Reshaping a nanobody against a DUF1573 domain

The binder covers a patch of strands and loops on a DUF1573 domain-containing protein from Barnesiella. The patch mixes nonpolar side chains with lysines and arginines. The binder is a nanobody of 121 residues, which meets it with both its framework and its variable CDR loops.

Target sequence: MKKQLSLLLMLLVSLSLFAGSKGKIAFEATRYDFGYIEESKGVVAHDFEFTNTGKGALIIIDTRSMCGCTASKYSREPIAPGKKGIINVTFDPKGRPGAFRKEIKVYTSAGKSPVKLIVEGVVVPKKQ

Starting nanobody: QVQLQESGGGLVQAGGSLRLSCAASGRTSSIFLMGWYRQAPGKERELVATILSDGDTIYADSVRGRFTIARDNAKNTVYLQMNSLNPEDTAVYYCNAFVQGGNPYLLPRYWGQGTQVTVSS

This is the structural model for those sequences.
Amino acid sequence: MKKQLSLLLMLLVSLSLFAGSKGKIAFEATRYDFGYIEESKGVVAHDFEFTNTGKGALIIIDTRSMCGCTASKYSREPIAPGKKGIINVTFDPKGRPGAFRKEIKVYTSAGKSPVKLIVEGVVVPKKQ
Amino acid sequence: QVQLQESGGGLVQAGGSLRLSCAASGRTSSIFLMGWYRQAPGKERELVATILSDGDTIYADSVRGRFTIARDNAKNTVYLQMNSLNPEDTAVYYCNAFVQGGNPYLLPRYWGQGTQVTVSS
Repeated sequence: MKKQLSLLLMLLVSLSLFAGSKGKIAFEATRYDFGYIEESKGVVAHDFEFTNTGKGALIIIDTRSMCGCTASKYSREPIAPGKKGIINVTFDPKGRPGAFRKEIKVYTSAGKSPVKLIVEGVVVPKKQ
Repeated sequence: QVQLQESGGGLVQAGGSLRLSCAASGRTSSIFLMGWYRQAPGKERELVATILSDGDTIYADSVRGRFTIARDNAKNTVYLQMNSLNPEDTAVYYCNAFVQGGNPYLLPRYWGQGTQVTVSS
């Protein structure tokens, strides 16, 4: 009786904490500068590492960019409190000489506002 | 296990409105959050709207101010009110849910079969 009641109480407390707790996303950095990249070198990539600093599960719901020159990949599994994840962002420099700055919006279960990631750099044109 | 059934799609003229419904069945008390995605021909599936476990909502920029997501917990149903529709909203709309299992940090994702929305000019 007492052990069953304690176990039930601990279960109820755990459910309450989970139900009221949210994940929180914290990136080490939200900008990455590729520097000078050659137009002919092909797609470049960078991993934006984050930690779930909240007390509940964190879900990456979607990512969006405004340019077909960028794409992103991410884990579809929930990220537990204290665990890390990545957003892998690629940029295709072909046909895009000059300075660039591209924004990726990351939608998560942590809140209604997306996190903005930025990749930037300078594409050096092909030599003749 | 949770099953999701969308309804309310159809043909509508530009400027019109539609209301999509997603009824959840099965172990519905385990649903963590629900949302809507869409996929237009030749495009990748994209977020439309999500309602979080605390009731907060997330909208794609392209639908903000025109679409409203709401949840009726008594019916285990999520609605998407779509106003001021334009032809670029034409897509198959999918309901989506994350569900709590026995481990509160593992939330499997479930999809409905989709409902077609076609907006004519």

Every structure and binding effect described here is predicted by computation, not measured. Residues are numbered sequentially along each chain, not by an antibody scheme. Substitutions are always in the binder, and each variant is compared with the current lead, initially the starting nanobody.

What happens with Phe32→Met in CDR1 and Leu107→Met in CDR3?

Result: The variant is a poorer predicted binder. Both original side chains rest against the target's Ile59, and Leu107 also meets the target's Pro78. With the methionines, no reliable pose emerges. Methionine is nonpolar but more flexible, so it may fit this patch less firmly, though either substitution could be responsible.

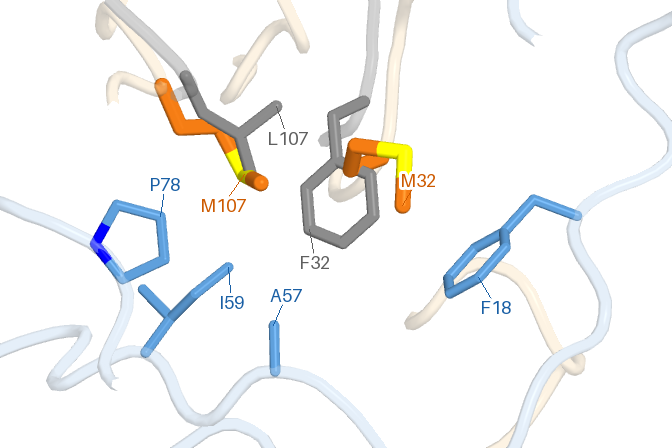
Leu107→Met and Phe32→Met near the target's Ile59 and Pro78, with old side chains gray, new ones orange and target residues blue. The close-ups each come from a single predicted structure, whose polar contacts are dashed; the text follows the consensus of the predictions, so the two can differ.

How does Asp54→Val in CDR2 fare?

Result: The calculation disfavors it. The binder's Asp54 forms a salt bridge with the target's Lys22, while the valine variant cannot be placed with confidence. Valine offers lysine no opposite charge, a plausible reason for the setback.

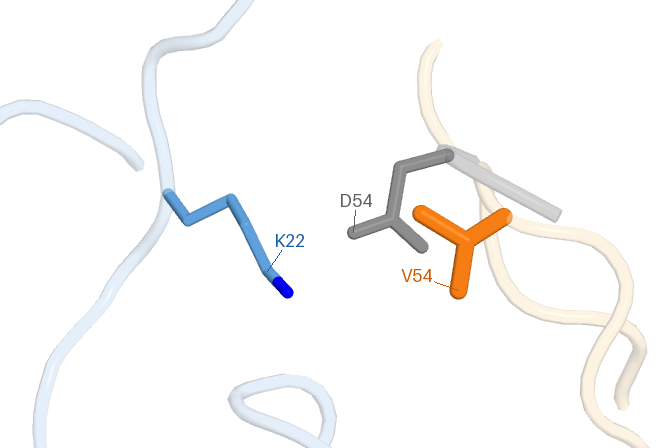
Asp54→Val beside the target's Lys22.

What does Tyr105→Ile in CDR3 do?

Result: Predicted binding is essentially unchanged, and the current lead stays. Isoleucine lies against the target's Ala80 just as tyrosine does, suggesting that this contact needs neither a ring nor a hydroxyl.

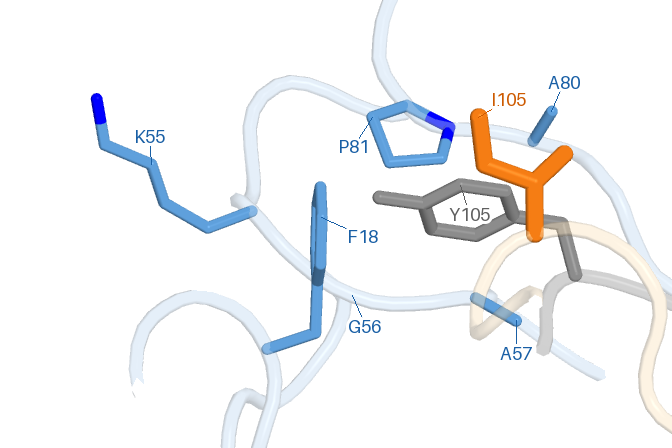
Tyr105→Ile near the target's Ala80 and Pro81.

What comes of Asp54→Ser in CDR2 with Leu107→Tyr in CDR3?

Result: This pair makes a poorer predicted binder. Serine gives up the charge that pairs with the target's Lys22, and tyrosine brings a bulkier group where leucine meets the target's Ile59 and Pro78. The pose becomes uncertain, and the two effects cannot be separated.

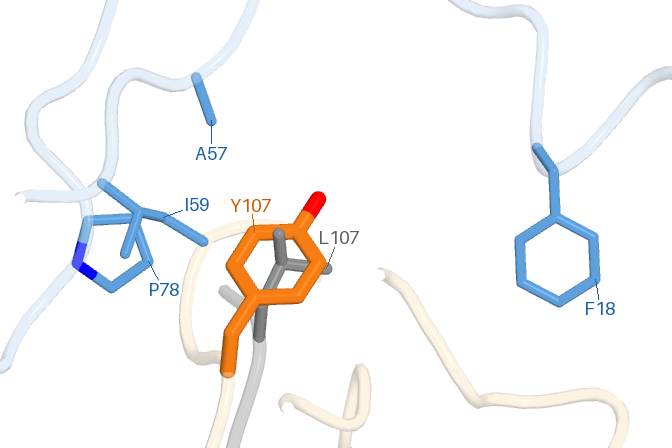
Leu107→Tyr near the target's Ile59 and Pro78.

How do Asp56→Arg in CDR2 and Pro104→Lys in CDR3 affect the design?

Result: The variant is disfavored by the calculation. In the current lead, Asp56 grazes the target's Lys22 and Pro104 leans on the target's Phe18. The variant has no dependable pose. Positive charge near a lysine may be repelled, and losing proline may loosen CDR3.

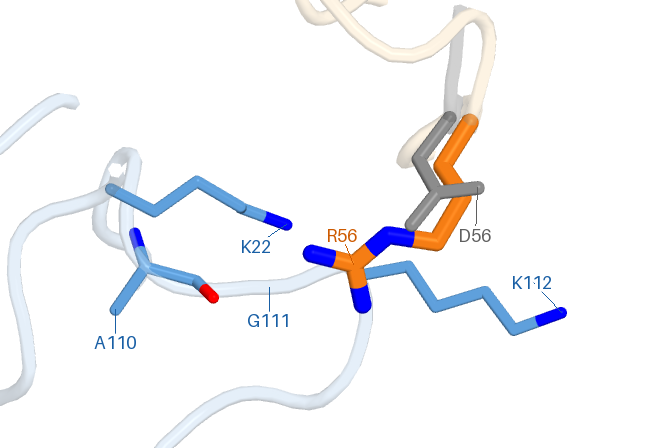
Asp56→Arg near the target's Lys22 and Lys112, with the variant laid onto the earlier design's pose.

What follows from Phe98→Tyr in CDR3?

Result: The variant is a better predicted binder and becomes the current lead, carrying Tyr98 forward. Both rings sit against the target's Ile59. Tyrosine adds a hydroxyl capable of hydrogen bonding, but the contacts seen here do not explain the gain.

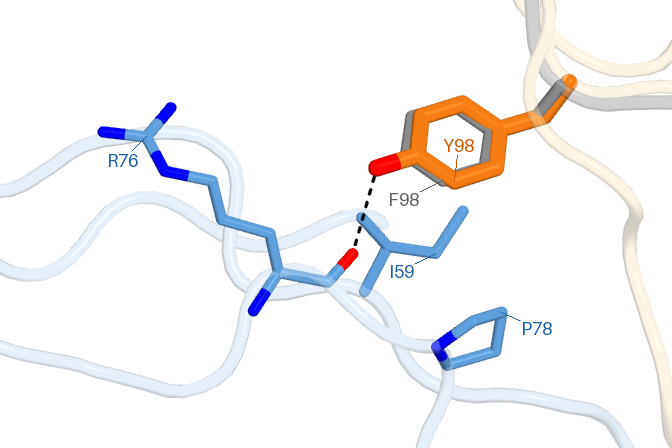
Phe98→Tyr near the target's Ile59, Arg76 and Pro78, with the old binder laid onto the new pose.

What about Ser29→Val in CDR1 with Leu52→Glu in CDR2?

Result: The calculation disfavors the combination. The binder's Ser29 has no lasting contact, whereas its Leu52 lies against the target's Gly111. No trustworthy pose is found afterward. A charged group may be costly to bury against that loop, although the valine could also contribute.

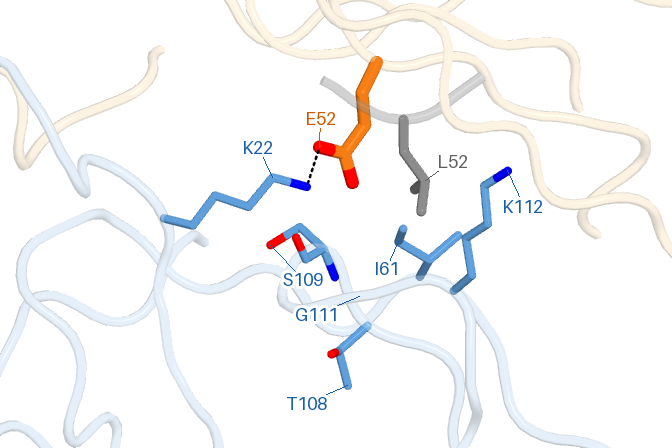
Leu52→Glu near the target's Ser109, Gly111 and Lys112.

How does the design respond to Leu33→Glu in CDR1 and Arg109→Asn in CDR3?

Result: It becomes a far poorer predicted binder, with no convincing pose. Before the change, Leu33 brushes the target's Ile59 and Ile61, and Arg109 sits near the like-charged Arg76 of the target. Removing that repulsion would be expected to help, so a carboxylate beside the isoleucines is the likelier problem, though it is not tested alone.

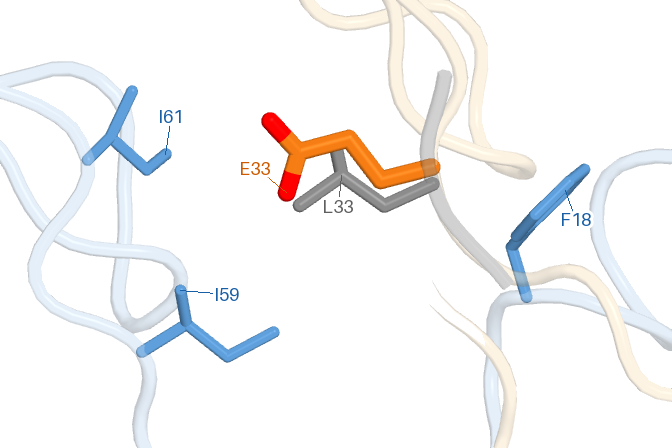
Leu33→Glu near the target's Ile59 and Ile61, with the variant laid onto the earlier design's pose.

What is the effect of Ser29→Arg in CDR1 and Gly55→Arg in CDR2?

Result: The variant is a poorer predicted binder. Neither original residue holds a steady contact, so lost contacts cannot explain why the pose becomes unreliable. Extra positive charge may simply suit this basic surface badly.

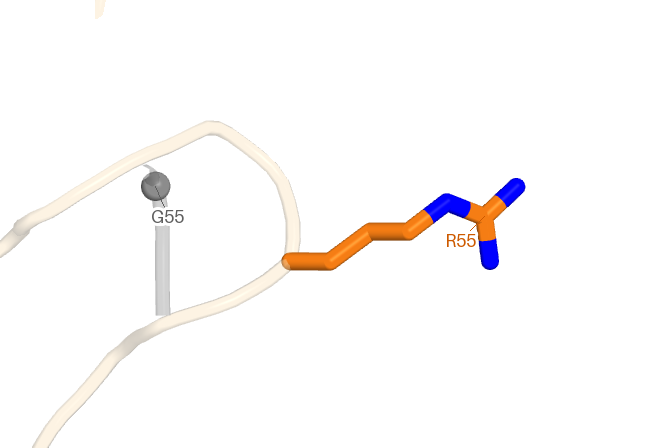
Gly55→Arg, with the variant laid onto the earlier design's pose and no target residue close enough to draw.

What changes with Ile31→Tyr in CDR1 and Gly55→Val in CDR2?

Result: The calculation shows no real preference, so neither is kept. Neither position engages the target steadily, before or after. Elsewhere, the binder's Leu33 settles against the target's Ile59 and Ile61, while its Leu107 leaves that Ile59 and its Asp54 loses the bridge to the target's Lys22. These changes may offset each other, which suggests the bridge is not indispensable.

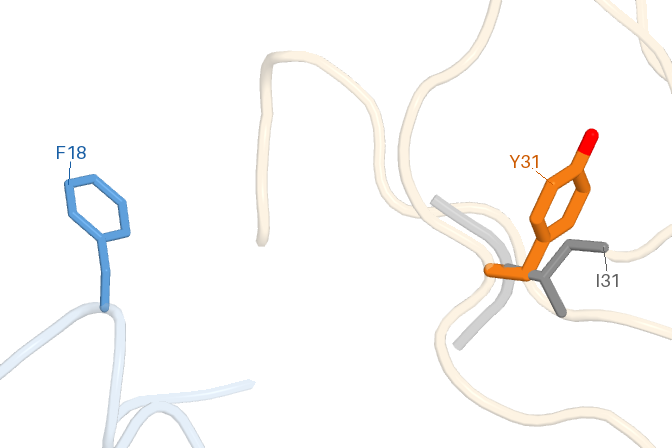
Ile31→Tyr with the target's Phe18.

How do Tyr105→Gln and Arg109→Leu, both in CDR3, turn out?

Result: The calculation favors this variant, and both substitutions enter the current lead. Tyr105 touches the target's Ala80 and Pro81, while glutamine keeps only Pro81. Leucine lies against the target's Arg76, replacing a meeting of like charges, although the binder's Leu107 loses the target's Ile59. Relief of repulsion is a reasonable explanation, but neither substitution is isolated.

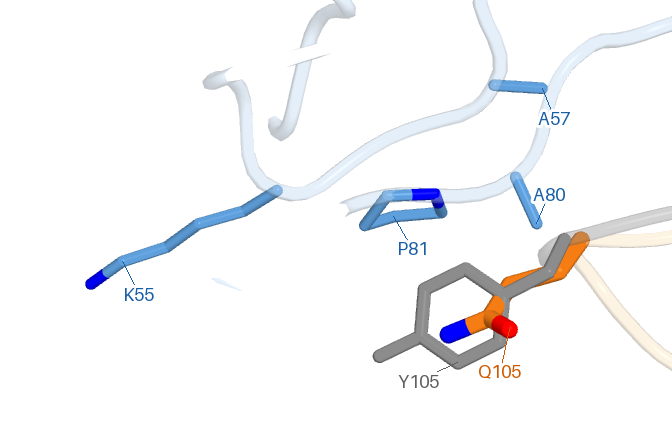
Tyr105→Gln near the target's Ala80 and Pro81.

What does Ile58→Tyr in CDR2 bring?

Result: It yields a poorer predicted binder. Isoleucine contacts the target's Tyr107 and Lys112, and tyrosine trades Lys112 for the target's Ile61. The binder's Asp56 gains a salt bridge to that lysine, but its Leu52 and Leu109 lose the target's Gly111 and Arg76, respectively. The Arg64 residues of the two chains also draw close. The larger ring may unsettle the surrounding fit.

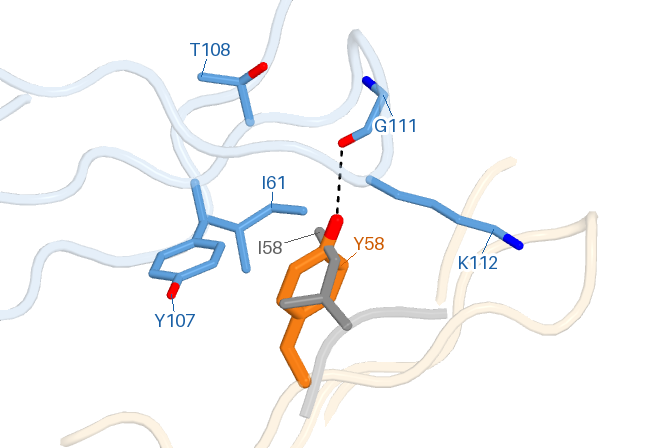
Ile58→Tyr near the target's Ile61, Tyr107 and Lys112.

What happens when CDR2 takes Leu52→Lys and Tyr59→Gln?

Result: The pair is disfavored by the calculation. Leucine rests on the target's Ser109 and Gly111, which lysine only skims. Gln59 makes a backbone hydrogen bond with the target's Arg64, which Tyr59 merely grazes. The pose shifts, and the binder's Glu44 gains a salt bridge to the target's Lys73 while its Asp54 loses the one to Lys22. A positive charge at position 52 may fit poorly, though the cause is not isolated.

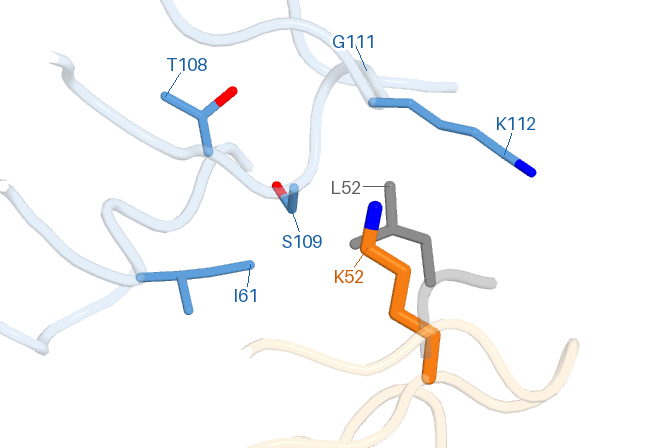
Leu52→Lys near the target's Ser109, Gly111 and Lys112.

Where do Leu52→Gln in CDR2 and Leu107→Ser in CDR3 leave the design?

Result: Predicted binding stays about level, and the current lead is retained. Gln52 gives up the target's Gly111 but stays against its Ser109, hydrogen bonding to the backbone there. Ser107 loses leucine's contacts with the target's Ala57 and Pro78 and only just reaches its Glu77. A gain may balance a loss, or both positions may tolerate neutral polar residues.

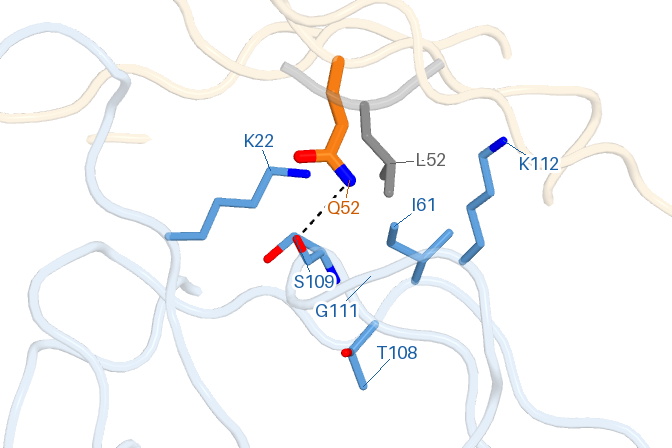
Leu52→Gln near the target's Ser109 and Gly111.

What is the outcome of Leu52→Ile in CDR2 with Tyr98→Val in CDR3?

Result: A better predicted binder emerges, and the current lead takes both substitutions. Ile52 keeps the target's Ser109 but not its Gly111. Val98 keeps the target's Ile59 and Pro78, dropping a hydrogen bond that Tyr98 by now makes to the target's Arg76 backbone. The pose shifts: the binder's Phe32 gains the target's Ala57 and Ser109, and its Tyr37 takes over from Leu109 against Arg76. These compact, branched side chains may allow better seating, but the credit belongs to the pair.

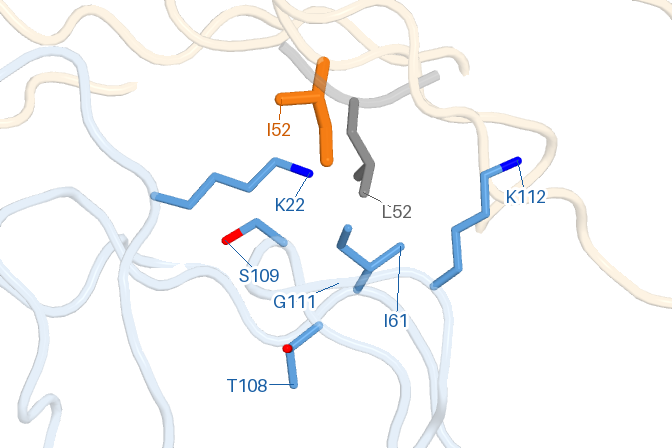
Leu52→Ile near the target's Ser109 and Gly111.

How do Asp56→Trp in CDR2 and Asn103→Leu in CDR3 perform?

Result: The calculation disfavors them. The binder's Asp56 now bridges to the target's Lys22 and touches its Lys112. Tryptophan spreads across the target's Ser109, Gly111 and Lys112 but forfeits the bridge. Position 103 has no consistent contact in either form. The charge pair may be worth more than the broader contact.

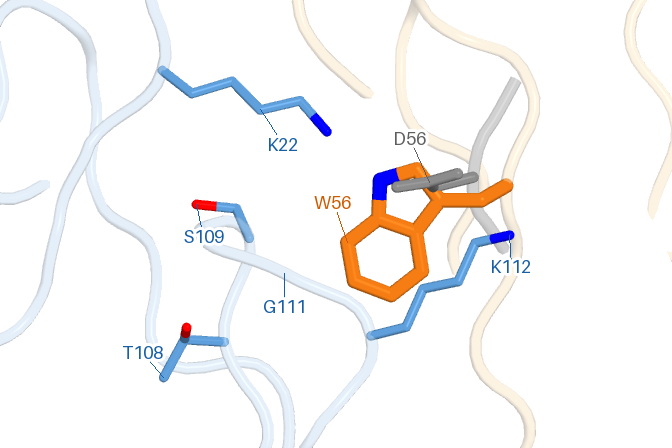
Asp56→Trp near the target's Lys22, Ser109, Gly111 and Lys112.

What if Asp56→Trp in CDR2 comes with Val98→Tyr in CDR3?

Result: This variant is a poorer predicted binder. Trp56 lies against the target's Gly111 and Lys112, again without the Lys22 bridge. Tyr98 keeps the target's Ile59 and Pro78 and regains the hydrogen bond to its Arg76 backbone. As the pose moves, the binder's Phe32, Leu33 and Leu47 lose the target's Ala57, Ile59 and Ile61, respectively, and new contacts elsewhere apparently do not compensate. Either substitution may contribute.

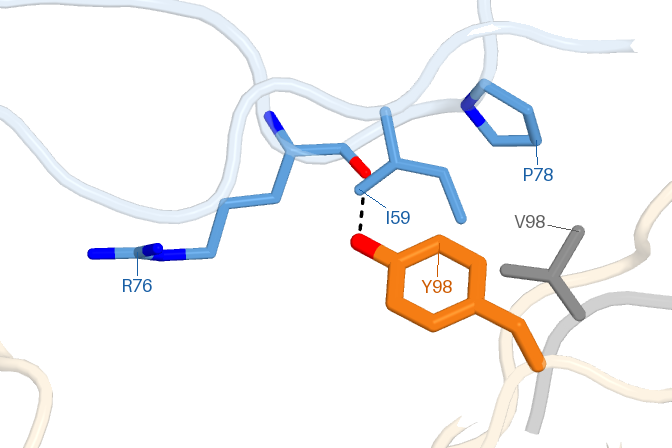
Val98→Tyr near the target's Ile59, Arg76 and Pro78.

What results from Ser30→Gly in CDR1 with Val98→Tyr in CDR3?

Result: The variant is disfavored by the calculation. Position 30 makes no regular contact either way. Tyr98 again adds its hydrogen bond to valine's contacts, and the pose again shifts. The binder's Phe32 leaves the target's Ala57, its Leu33 moves from the target's Ile59 to Ile61, and its Arg45 loses a backbone hydrogen bond with the target's Arg76. The recurring shift suggests that valine suits this arrangement better, although glycine could also loosen CDR1.

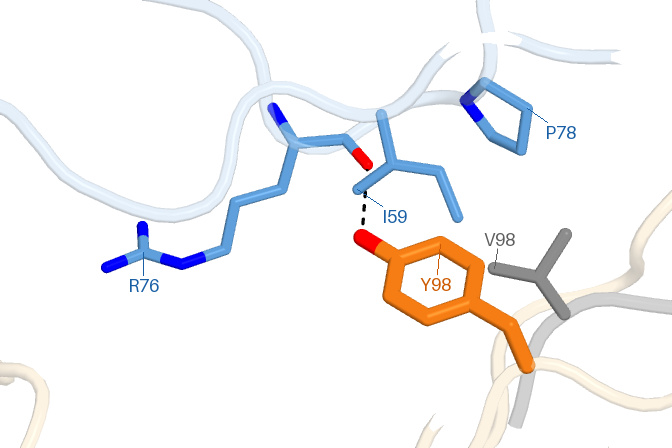
Val98→Tyr with the target's Ile59, Arg76 and Pro78.

The best design overall carries Leu52→Ile, Phe98→Val (by way of tyrosine), Tyr105→Gln and Arg109→Leu. It is a far better predicted binder than the starting nanobody, and its modelled interface is moderately confident.

Final nanobody: QVQLQESGGGLVQAGGSLRLSCAASGRTSSIFLMGWYRQAPGKERELVATIISDGDTIYADSVRGRFTIARDNAKNTVYLQMNSLNPEDTAVYYCNAVVQGGNPQLLPLYWGQGTQVTVSS

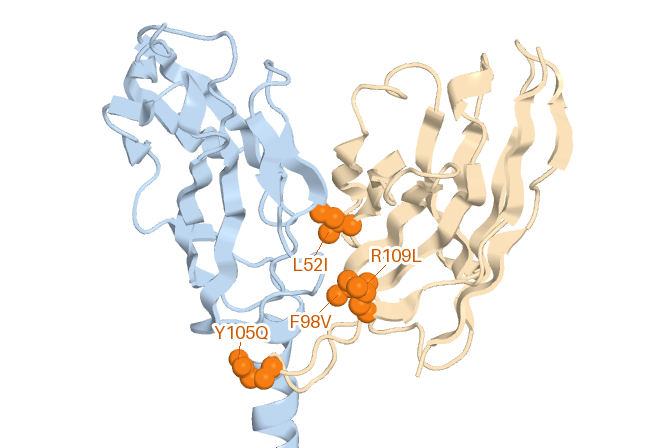
The whole final complex, with the target pale blue, the binder pale orange and side chains that differ from the start as orange spheres.

The predictions favor nonpolar cover for the target's Ala57, Ile59, Ile61 and Pro78, shared among the binder's Phe32, Leu33, Leu47, Ile58, Val98, Leu107 and Leu109. Compact branched residues at binder positions 52 and 98 are favored together, even though tyrosine outperforms phenylalanine at 98 earlier on. Neutral Gln105 and Leu109 are likewise favored as a pair, with Gln105 hydrogen bonding to the backbone of the target's Pro81.

Around that center, the predictions favor keeping the binder's Asp54 and Asp56 facing the target's Lys22. The final model also pairs the binder's Asp61 with the target's Arg64 and hydrogen bonds its Gln100 to the target's Ser21 and Ala57 backbone, though neither position is varied. The calculation disfavors a bulky ring at binder position 58. With less certainty, since these substitutions come in pairs, it argues against glutamate at 33, either charge at 52, tryptophan at 56, and added positive charge facing this already basic surface.